One glutamate marks this site: it sits beside an aspartate, and the two give the binder a pocket of negative charge on a surface otherwise rich in arginine. The target is an ASCH domain-containing protein from Aeromicrobium, and the binder is a nanobody. Structures and outcomes alike are computed here, not measured, so experiments might show different effects on binding.

Target sequence: MTFTLRAGDRVMVNGRLRNVTALDAVWAPRVRDRLVELARVRSTTTYGALKEDLGLPHPANGFGRILDLVAEDCRRRQEPRLDALVVTVEHDEVGAGHGEGAAAQREKVYAHWV

Starting binder sequence: QVQLQESGGGLVQAGGSLRVSCAASGRILSASRVAWFRQAPGKEREFLAAMTYSGRTYYGDSVRGRFTISRDYAKNSVDLQLDGLRPEDTAVYYCAAGFNGFDASDPSHYNYWGQGTQVTVSS

Backbone model:
Amino acid sequence: MTFTLRAGDRVMVNGRLRNVTALDAVWAPRVRDRLVELARVRSTTTYGALKEDLGLPHPANGFGRILDLVAEDCRRRQEPRLDALVVTVEHDEVGAGHGEGAAAQREKVYAHWV
Amino acid sequence: QVQLQESGGGLVQAGGSLRVSCAASGRILSASRVAWFRQAPGKEREFLAAMTYSGRTYYGDSVRGRFTISRDYAKNSVDLQLDGLRPEDTAVYYCAAGFNGFDASDPSHYNYWGQGTQVTVSS
């Protein structure tokens, strides 16, 4: 297993202190692996699609924590941010693929994994 | 890039069976959904069945109980077993794969489509 964060870790990501729970330690690596699969086909996703694909137990308001952990793992690996593949929809779903530079970040992700 | 190819179509007598397969040049089993649709001349494309990344299955009302979608991990394919075929099942059968959509029955939620395979059911 190659995910760089463990249950009990406390990390600062995007100005937020995140405590890595046991549940996070199970699911963040699975979200990372799914995002790598999507990167290889130059796709994006949403919280809703990830929840359905993987059976995520996290509600929308707790999913941002998982994305922050994936982003920190990418930083530690010196890889582009996989969380940029998670785009938002009209219903206020959590996503890191919004805002300035997100499209450029996605192109870096695709270049790395394709 | 995912390229899809259907196979297994043909001519069959009413009441008979066929198995159609969808193979991909890429990782078809990585798709959020793989689905089968069909289209007869002059009709709208009809949803038949889908399998999700987690293995859940969905079926259109007209084919529930007669068609079965399955994965073949050895062949890297998603197959549709067509049982109890009727003349009205005559159509071109299409495989589709979606990576970021969530509505199994909506054709616009599928990113890649095969060329189709003809199924003809004679009476």
């Amino acid at each position: 297993m190659t995910f760089t964060l463990r249950a009990g870790d406390r990390v600062m990501v995007n100005g937020r202190l995140r405590n890595v729970t046991a549940l996070d330690a199970v699911w963040a690596p699975r979200v990372r692996d799914r995002l790598v699969e999507l990167a290889r086909v130059r796709s994006t996703t949403t919280y809703g699609a990830l929840k359905e694909d993987l059976g995520l137990p996290h509600p929308a308001n707790g999913f941002g924590r998982i994305l922050d952990l994936v982003a920190e793992d990418c930083r530690r690996r010196q890889e582009p941010r996989l969380d940029a593949l998670v785009v938002t929809v009209e219903h206020d779903e959590v996503g890191a693929g919004h805002g300035e530079g997100a499209a450029a970040q996605r192109e870096k992700v695709y270049a790395h994994w394709v | 890039q995912v390229q899809l190819q259907e196979s297994g179509g043909g001519l069959v007598q009413a009441g008979g069976s066929l198995r159609v397969s969808c193979a991909a040049s890429g990782r078809i089993l990585s798709a959020s959904r793989v689905a089968w649709f069909r289209q007869a001349p002059g009709k709208e494309r009809e949803f038949l069945a889908a399998m999700t990344y987690s293995g859940r299955t969905y079926y259109g009302d007209s084919v529930r109980g007669r068609f079965t979608i399955s994965r073949d991990y050895a062949k890297n394919s998603v197959d549709l077993q067509l049982d109890g075929l009727r003349p009205e099942d005559t159509a071109v059968y299409y495989c589709a794969a979606g990576f970021n959509g969530f509505d199994a029955s909506d054709p616009s939620h599928y990113n890649y489509w095969g060329q189709g395979t003809q199924v003809t059911v004679s009476s």

Residues are numbered sequentially along each chain, not by an antibody scheme. The glutamate is the target's Glu52, and its neighbor is Asp53. In the starting design, the binder's Arg33 forms a salt bridge with Glu52, while the side chains of binder Arg56 and Tyr58 hydrogen-bond to it, Arg56 through the target's backbone. Elsewhere, binder Phe99 packs against target Leu38, Val41 and Ser43, binder Val2 also rests on Val41, and binder Tyr53 covers target Arg34, Glu37 and Asp53. This design is the first baseline. Each round tests a swap against the baseline of the moment, which changes only when a swap is predicted to do better.

## Round 1: Y112M

What happens to predicted affinity for the target when Y112M is introduced into the binder? Tyr112 lies in CDR3 and makes only slight contact with the target's Val41.

Result: Predicted affinity falls, and the baseline stays. The model finds no reliable placement for the variant, so Met112 has no contacts to report. The swap removes an aromatic ring, but so light a contact does not by itself explain the loss.

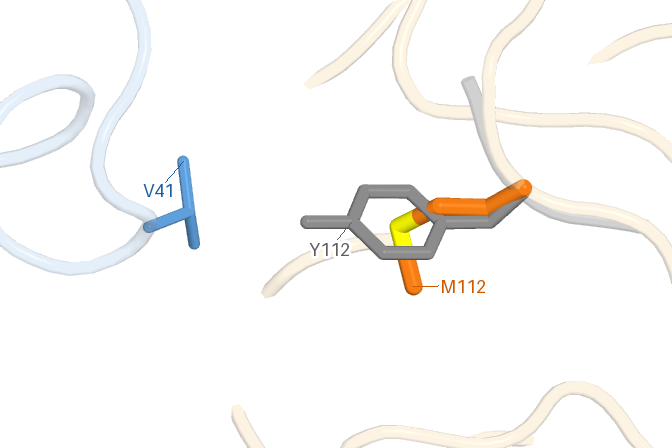
Y112M laid onto the earlier design's pose, with the old side chain gray, the new one orange and the target's Val41 blue. Only one of the repeated predictions is pictured each time, with dashes for its possible hydrogen bonds; a bond that most other predictions lack is treated as absent in the text.

## Round 2: A31I/R33A/F102Y

Is A31I/R33A/F102Y expected to increase the binder's affinity for the target? In CDR1, Ala31 brushes target Arg34 and Arg33 holds its salt bridge with Glu52. In CDR3, Phe102 grazes Glu52.

Result: No; a decrease is expected, and none of the three swaps is kept. The new side chains have no trustworthy pose. Losing Arg33's positive charge opposite Glu52 probably contributes, but the three changes came together and their effects cannot be separated.

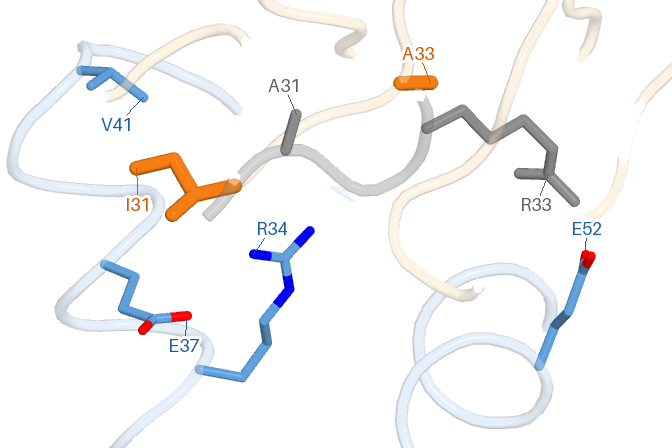
A31I and R33A, shown with target residues Arg34, Glu37, Val41 and Glu52.

## Round 3: S30P/S32K

Say whether S30P/S32K is predicted to hurt or help binding to the target. Both residues are in CDR1. Ser30 hydrogen-bonds to target Arg34 through its own backbone, and Ser32 hydrogen-bonds to target Arg34 and Asp53.

Result: It hurts, by prediction, and the baseline is unchanged. No dependable interface is modelled for the pair. Proline stiffens the backbone, which may disturb the contact made at position 30, though the round cannot say which swap matters more.

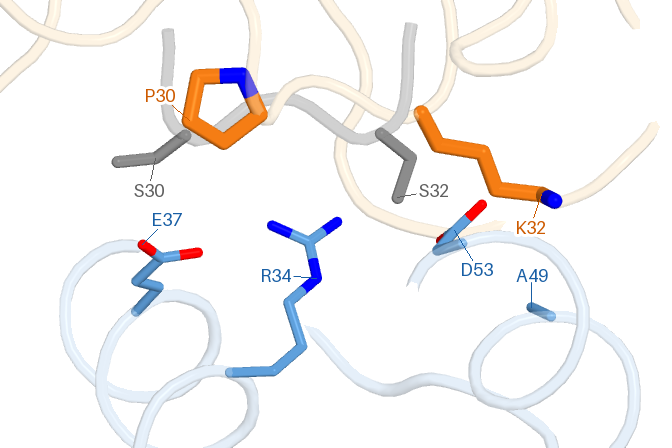
S30P and S32K, shown with target residues Arg34, Glu37, Ala49 and Asp53.

## Round 4: F99L

Is F99L bad news for predicted binding? Phe99, in CDR3, packs on target Leu38, Val41 and Ser43.

Result: Yes, predicted binding suffers, and Phe99 stays. The model gives no clear pose for Leu99. Leucine is still greasy but smaller and not aromatic, so the likely inference is that this patch needs the ring's broader surface.

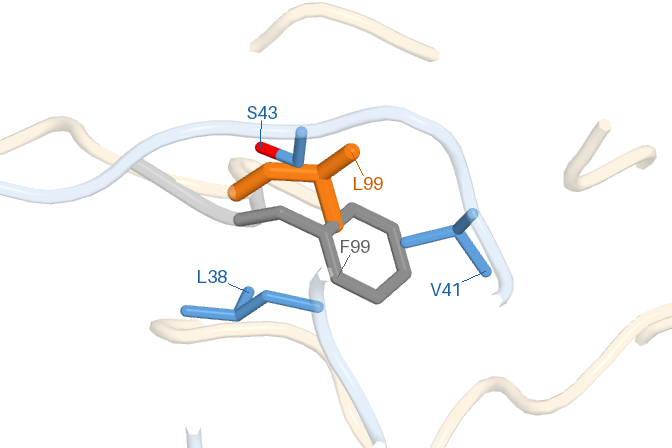
F99L, shown with target residues Leu38, Val41 and Ser43.

## Round 5: Y58W/N100D

What happens to predicted affinity when Y58W/N100D is introduced? Tyr58, in CDR2, hydrogen-bonds to target Glu52. Asn100, in CDR3, lightly touches target Ser43, Thr44, Thr45 and Ala49.

Result: Predicted affinity falls, so both original residues remain. Neither new side chain can be placed with assurance. Tryptophan is bulkier than tyrosine and aspartate adds a negative charge, but nothing here shows which change does the harm.

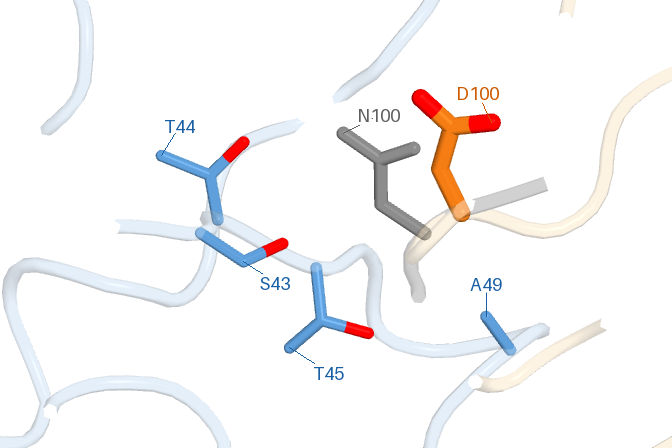
N100D, shown with target residues Ser43, Thr44, Thr45 and Ala49.

## Round 6: R33H

Is R33H expected to increase the binder's affinity for the target? Arg33 is the CDR1 residue whose salt bridge reaches target Glu52.

Result: No; a decrease is expected, and Arg33 stays. The pose of His33 is too uncertain to read. Histidine is shorter than arginine and often uncharged, so it is probably a weaker partner for an acid. This swap was made alone, so the predicted loss belongs to position 33.

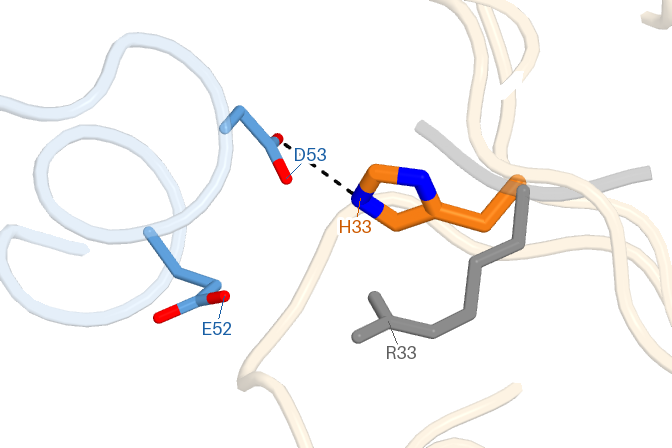
R33H, shown with target residues Glu52 and Asp53.

## Round 7: S32A/R33A/F102Y

Say whether S32A/R33A/F102Y is predicted to hurt or help the binder. Ser32 hydrogen-bonds to target Arg34 and Asp53, Arg33 bridges to target Glu52, and Phe102 grazes Glu52.

Result: It hurts, by prediction, and the baseline holds. The model offers no settled interface. Two alanines take away a polar group and a charge that both served the acidic pair, a plausible cause, though the three swaps cannot be judged separately.

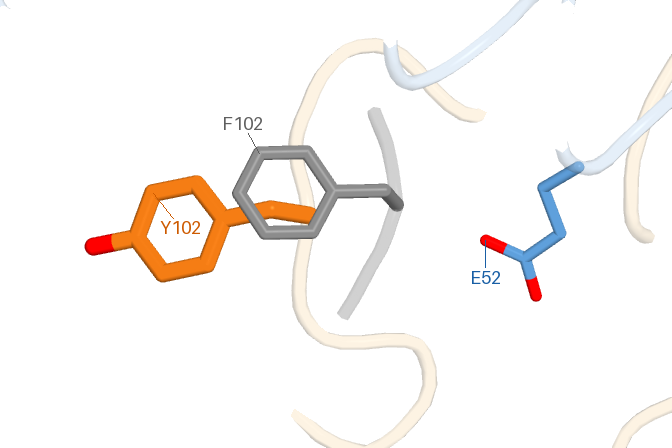
F102Y laid onto the earlier design's pose, shown with target residue Glu52.

## Round 8: S32R/S105V

Is S32R/S105V bad news for predicted binding? Ser32 hydrogen-bonds to target Arg34 and Asp53, while Ser105, in CDR3, has no steady contact with the target.

Result: No, good news: predicted binding rises, and both swaps carry forward into a new baseline. Arg32 now forms salt bridges with target Glu52 and Asp53 and packs on Ala49 and Asp53. Val105 still has no steady contact, and Phe99 loses its packing on Leu38. The likely gain is positive charge set against two acids, though S105V came along with it.

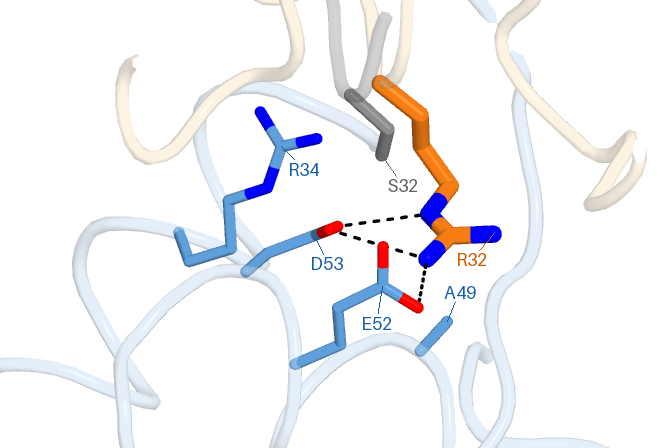
S32R, shown with target residues Arg34, Ala49, Glu52 and Asp53.

## Round 9: R32K

What happens to predicted affinity when R32K is introduced? Arg32 bridges to target Glu52 and Asp53 and packs on Ala49 and Asp53.

Result: Predicted affinity falls by a large margin, and Arg32 stays. No believable placement emerges for Lys32. Since lysine is also positive, charge alone seems not to be enough; arginine's larger, flatter head group may serve the two acids better.

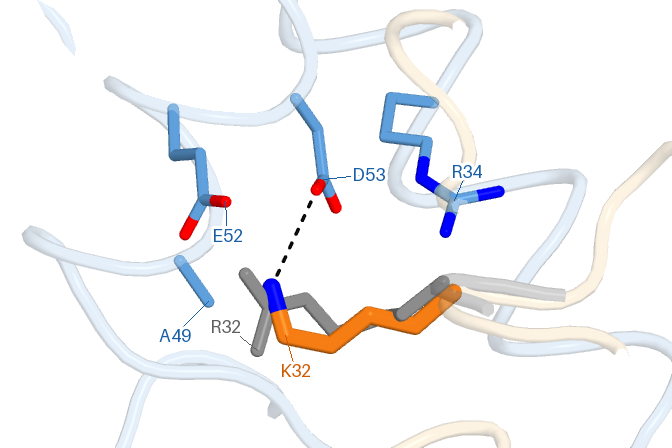
R32K, shown with target residues Arg34, Ala49, Glu52 and Asp53.

## Round 10: R27Y/S30E/F99Y

Is R27Y/S30E/F99Y expected to increase the binder's affinity? Arg27, in CDR1, packs on target Arg40 despite their like charges. Ser30 packs on target Glu37 and hydrogen-bonds through its backbone to Arg34. Phe99 packs on target Val41.

Result: No; a large decrease is expected, and all three swaps are dropped. The variant's interface is unresolved. Glu30 would bring negative charge near the target's Glu37, which may repel it, but the blame cannot be divided.

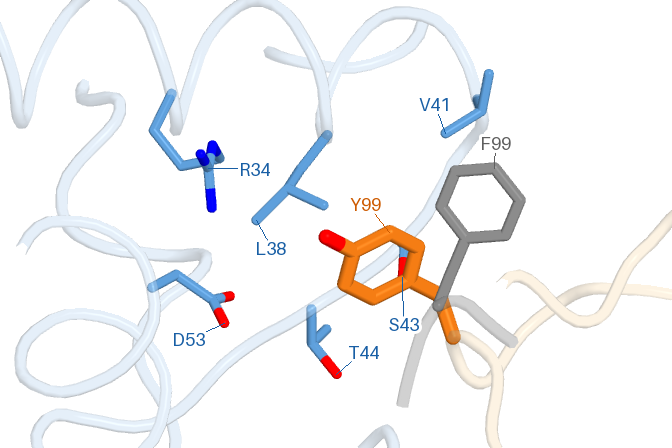
F99Y, shown with target residues Arg34, Leu38, Val41, Ser43, Thr44 and Asp53.

## Round 11: A31T

Say whether A31T is predicted to hurt or help binding. Ala31 sits in CDR1 and only brushes target Arg34.

Result: It hurts badly, by prediction, and Ala31 stays. Thr31 gets no firm pose. Threonine is larger and more polar than alanine, so there may be little room to spare here, but the faint original contact does not account for so large a drop.

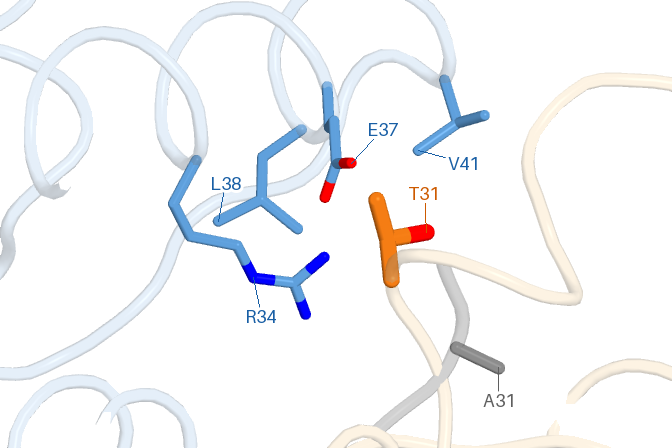
A31T laid onto the earlier design's pose, shown with target residues Arg34, Glu37, Leu38 and Val41.

## Round 12: S30H/R32Q/S54K

Is S30H/R32Q/S54K bad news for predicted binding? Ser30 contacts target Arg34 and Glu37, Arg32 bridges to target Glu52 and Asp53, and Ser54, in CDR2, lightly touches those same two acids.

Result: Yes, predicted binding suffers greatly, and the baseline remains. The new contacts cannot be read with any assurance. Glutamine is polar but uncharged, so losing Arg32's salt bridges is a likely part of the cause. The new lysine at position 54 does not make up for it.

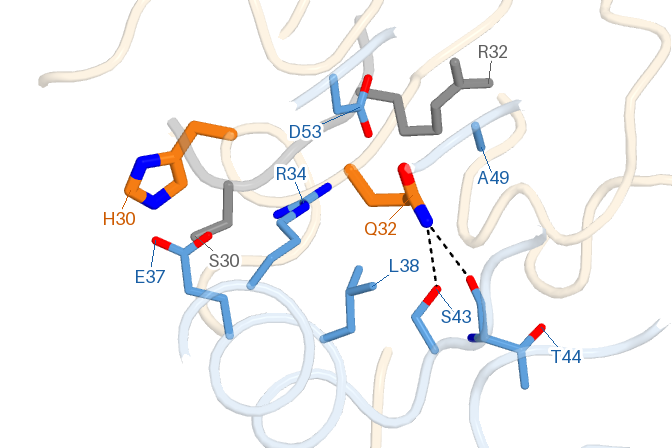
R32Q and S30H, shown with target residues including Arg34, Glu37, Ala49 and Asp53.

## Round 13: S30V/Y53F/F99W

What happens to predicted affinity when S30V/Y53F/F99W is introduced? Ser30 contacts target Arg34 and Glu37. Tyr53, in CDR2, packs on target Arg34, Glu37 and Asp53 and hydrogen-bonds to Glu37. Phe99 packs on target Val41.

Result: Predicted affinity falls steeply, and no swap is kept. The variant has no interpretable pose. Phenylalanine lacks tyrosine's hydroxyl, so the bond to Glu37 is probably lost, but the round does not isolate that effect.

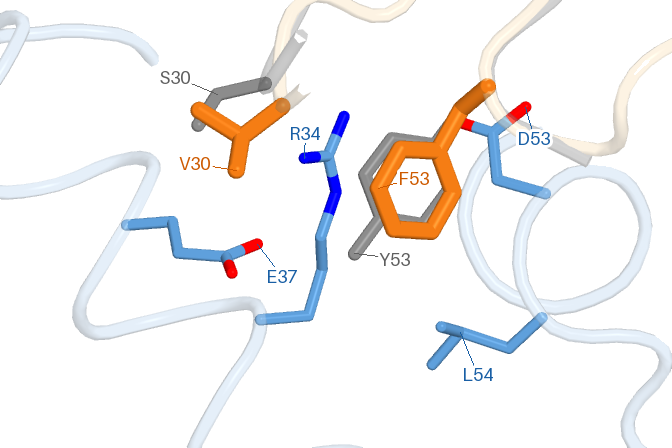
Y53F and S30V, shown with target residues Arg34, Glu37, Asp53 and Leu54.

## Round 14: N100R

Is N100R expected to increase the binder's affinity? Asn100 now hydrogen-bonds to target Ser43 and, through its side chain, to the backbone of Thr44.

Result: Yes, an increase is expected, and Arg100 joins the baseline. It hydrogen-bonds to target Thr44, while the bond to Ser43 is gone. The listed contacts do not explain the gain, though arginine does bring greater length and a positive charge.

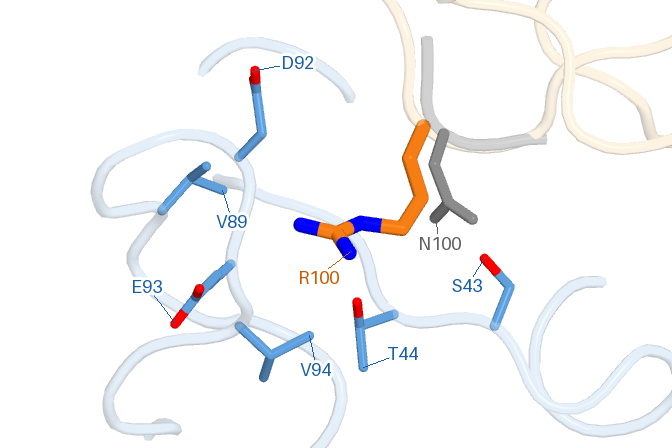
N100R, shown with target residues including Ser43, Thr44, Asp92 and Glu93.

## Round 15: R32S/R100H

Say whether R32S/R100H is predicted to hurt or help the binder. Arg32 bridges to target Glu52 and Asp53, and Arg100 hydrogen-bonds to target Thr44.

Result: It hurts severely, by prediction, and both arginines stay. Ser32 keeps only a hydrogen bond to Asp53. His100 still bonds to Thr44 and packs on Thr44, Thr45 and Thr46. Phe99 regains Leu38 and Ser43, and binder Arg56 bridges to Glu52, but Arg33 loses its bridge there. Weaker charge pairing with the acids probably outweighs the added packing.

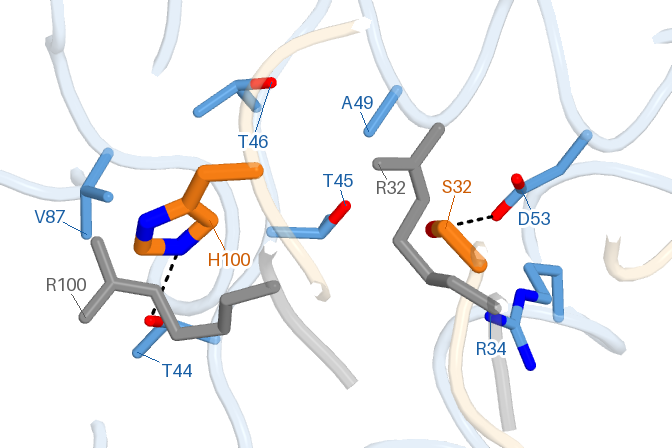
R100H and R32S, shown with target residues including Arg34, Thr44, Ala49 and Asp53.

## Round 16: G98N/F99W/F102N

Is G98N/F99W/F102N bad news for predicted binding? All three residues are in CDR3. Gly98 has no steady target contact, Phe99 packs on target Val41, and Phe102 packs on target Ala49.

Result: No, good news: predicted binding rises, and all three swaps join the baseline. Trp99 still packs on Val41, Asn102 merely grazes Glu52, and Asn98 touches nothing steadily. Arg32 now sits near target Arg34, a like charge, while Arg27 no longer crowds Arg40. Tryptophan's larger ring may help, but the contacts do not single out one swap.

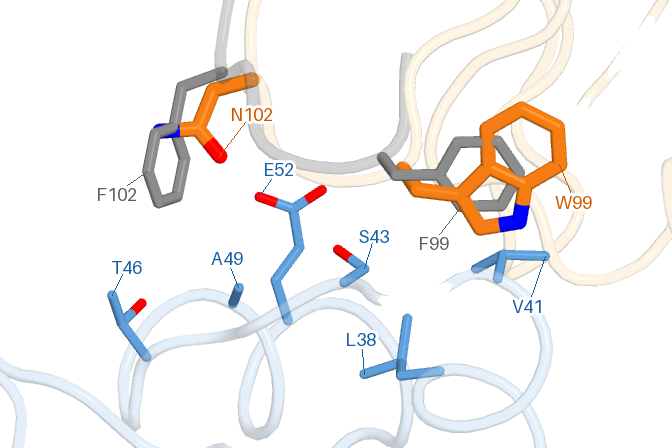
F99W and F102N, shown with target residues including Leu38, Val41, Ala49 and Glu52.

## Round 17: R27F/W99L/R100Y

What happens to predicted affinity when R27F/W99L/R100Y is introduced? Arg27 packs on target Val41, and its side chain hydrogen-bonds to the backbone of Arg40. Trp99 packs on Val41, and Arg100 hydrogen-bonds to Thr44.

Result: Predicted affinity falls sharply, and the baseline stands. The model cannot settle the new side chains. Leucine gives up tryptophan's broad aromatic surface, a likely contributor, but the other two swaps may matter as much.

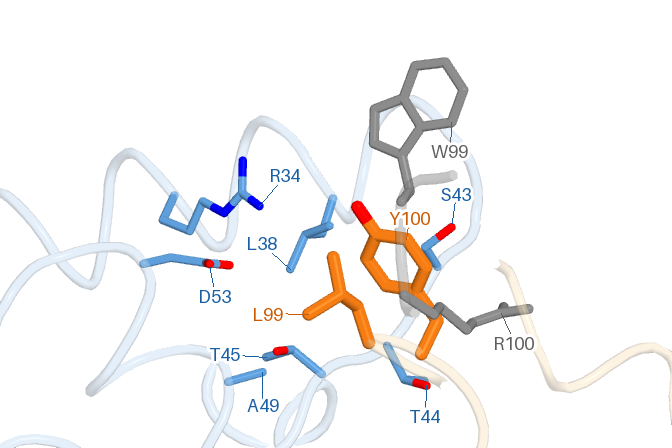
R100Y and W99L, shown with target residues including Leu38, Ser43, Thr44 and Asp53.

## Round 18: R32A

Is R32A expected to increase the binder's affinity? Arg32 bridges to target Glu52 and Asp53, packs on Ala49 and Asp53, and lies near target Arg34.

Result: No; a large decrease is expected, and Arg32 stays. Ala32 has no reliable pose. Alanine is small and uncharged, so it cannot form the salt bridges. As a lone swap, this ties the predicted loss to position 32.

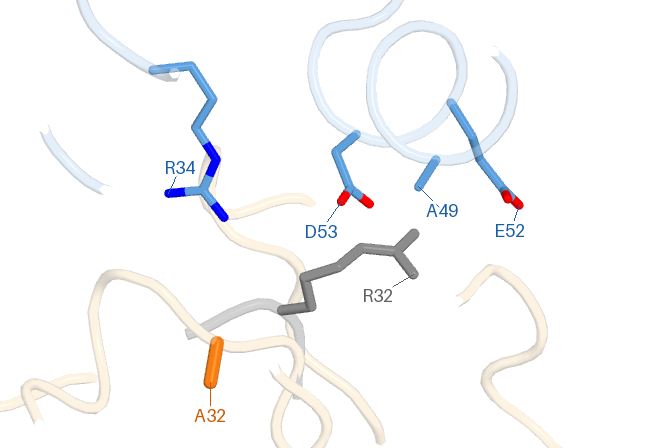
R32A, shown with target residues Arg34, Ala49, Glu52 and Asp53.

## What this target wants

The best design overall is the baseline left by G98N/F99W/F102N, which also carries S32R/S105V and N100R. It is predicted to bind far better than the start.

Final binder sequence: QVQLQESGGGLVQAGGSLRVSCAASGRILSARRVAWFRQAPGKEREFLAAMTYSGRTYYGDSVRGRFTISRDYAKNSVDLQLDGLRPEDTAVYYCAANWRGNDAVDPSHYNYWGQGTQVTVSS

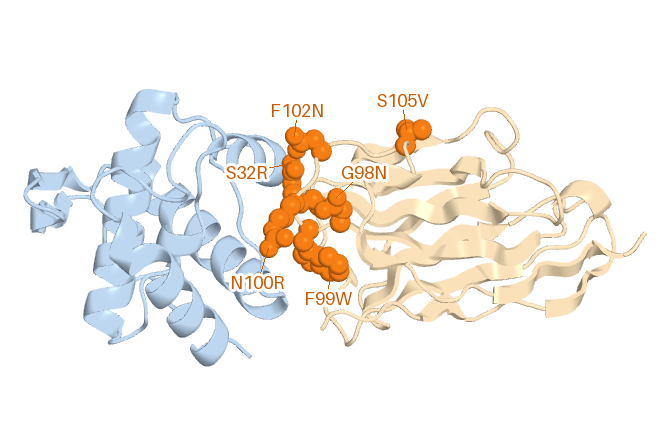
The whole final complex, with the target pale blue, the binder pale orange and the side chains that differ from the start as orange spheres.

The predictions favor arginine at binder positions 32 and 33, facing the target's Glu52 and Asp53. At 32, lysine and alanine each fail alone, and glutamine and serine fail in company. At 33, histidine fails alone. Avoid giving up either positive charge.

Position 99 favors a large aromatic side chain against target Val41. Leucine fails alone in the starting design; tryptophan appears in one gain and one loss, always with other swaps, so its own effect stays open. Position 100 favors arginine over asparagine, the one gain here from a single swap, though the reason is unclear.

Small Ala31 is best left alone, as is Tyr112. Keeping Arg27, Ser30, Tyr53 and Tyr58 also looks prudent, but their replacements were tried only in groups, so that advice is weaker. Position 102 is unresolved: tyrosine appears only in losing groups and asparagine only in a winning one.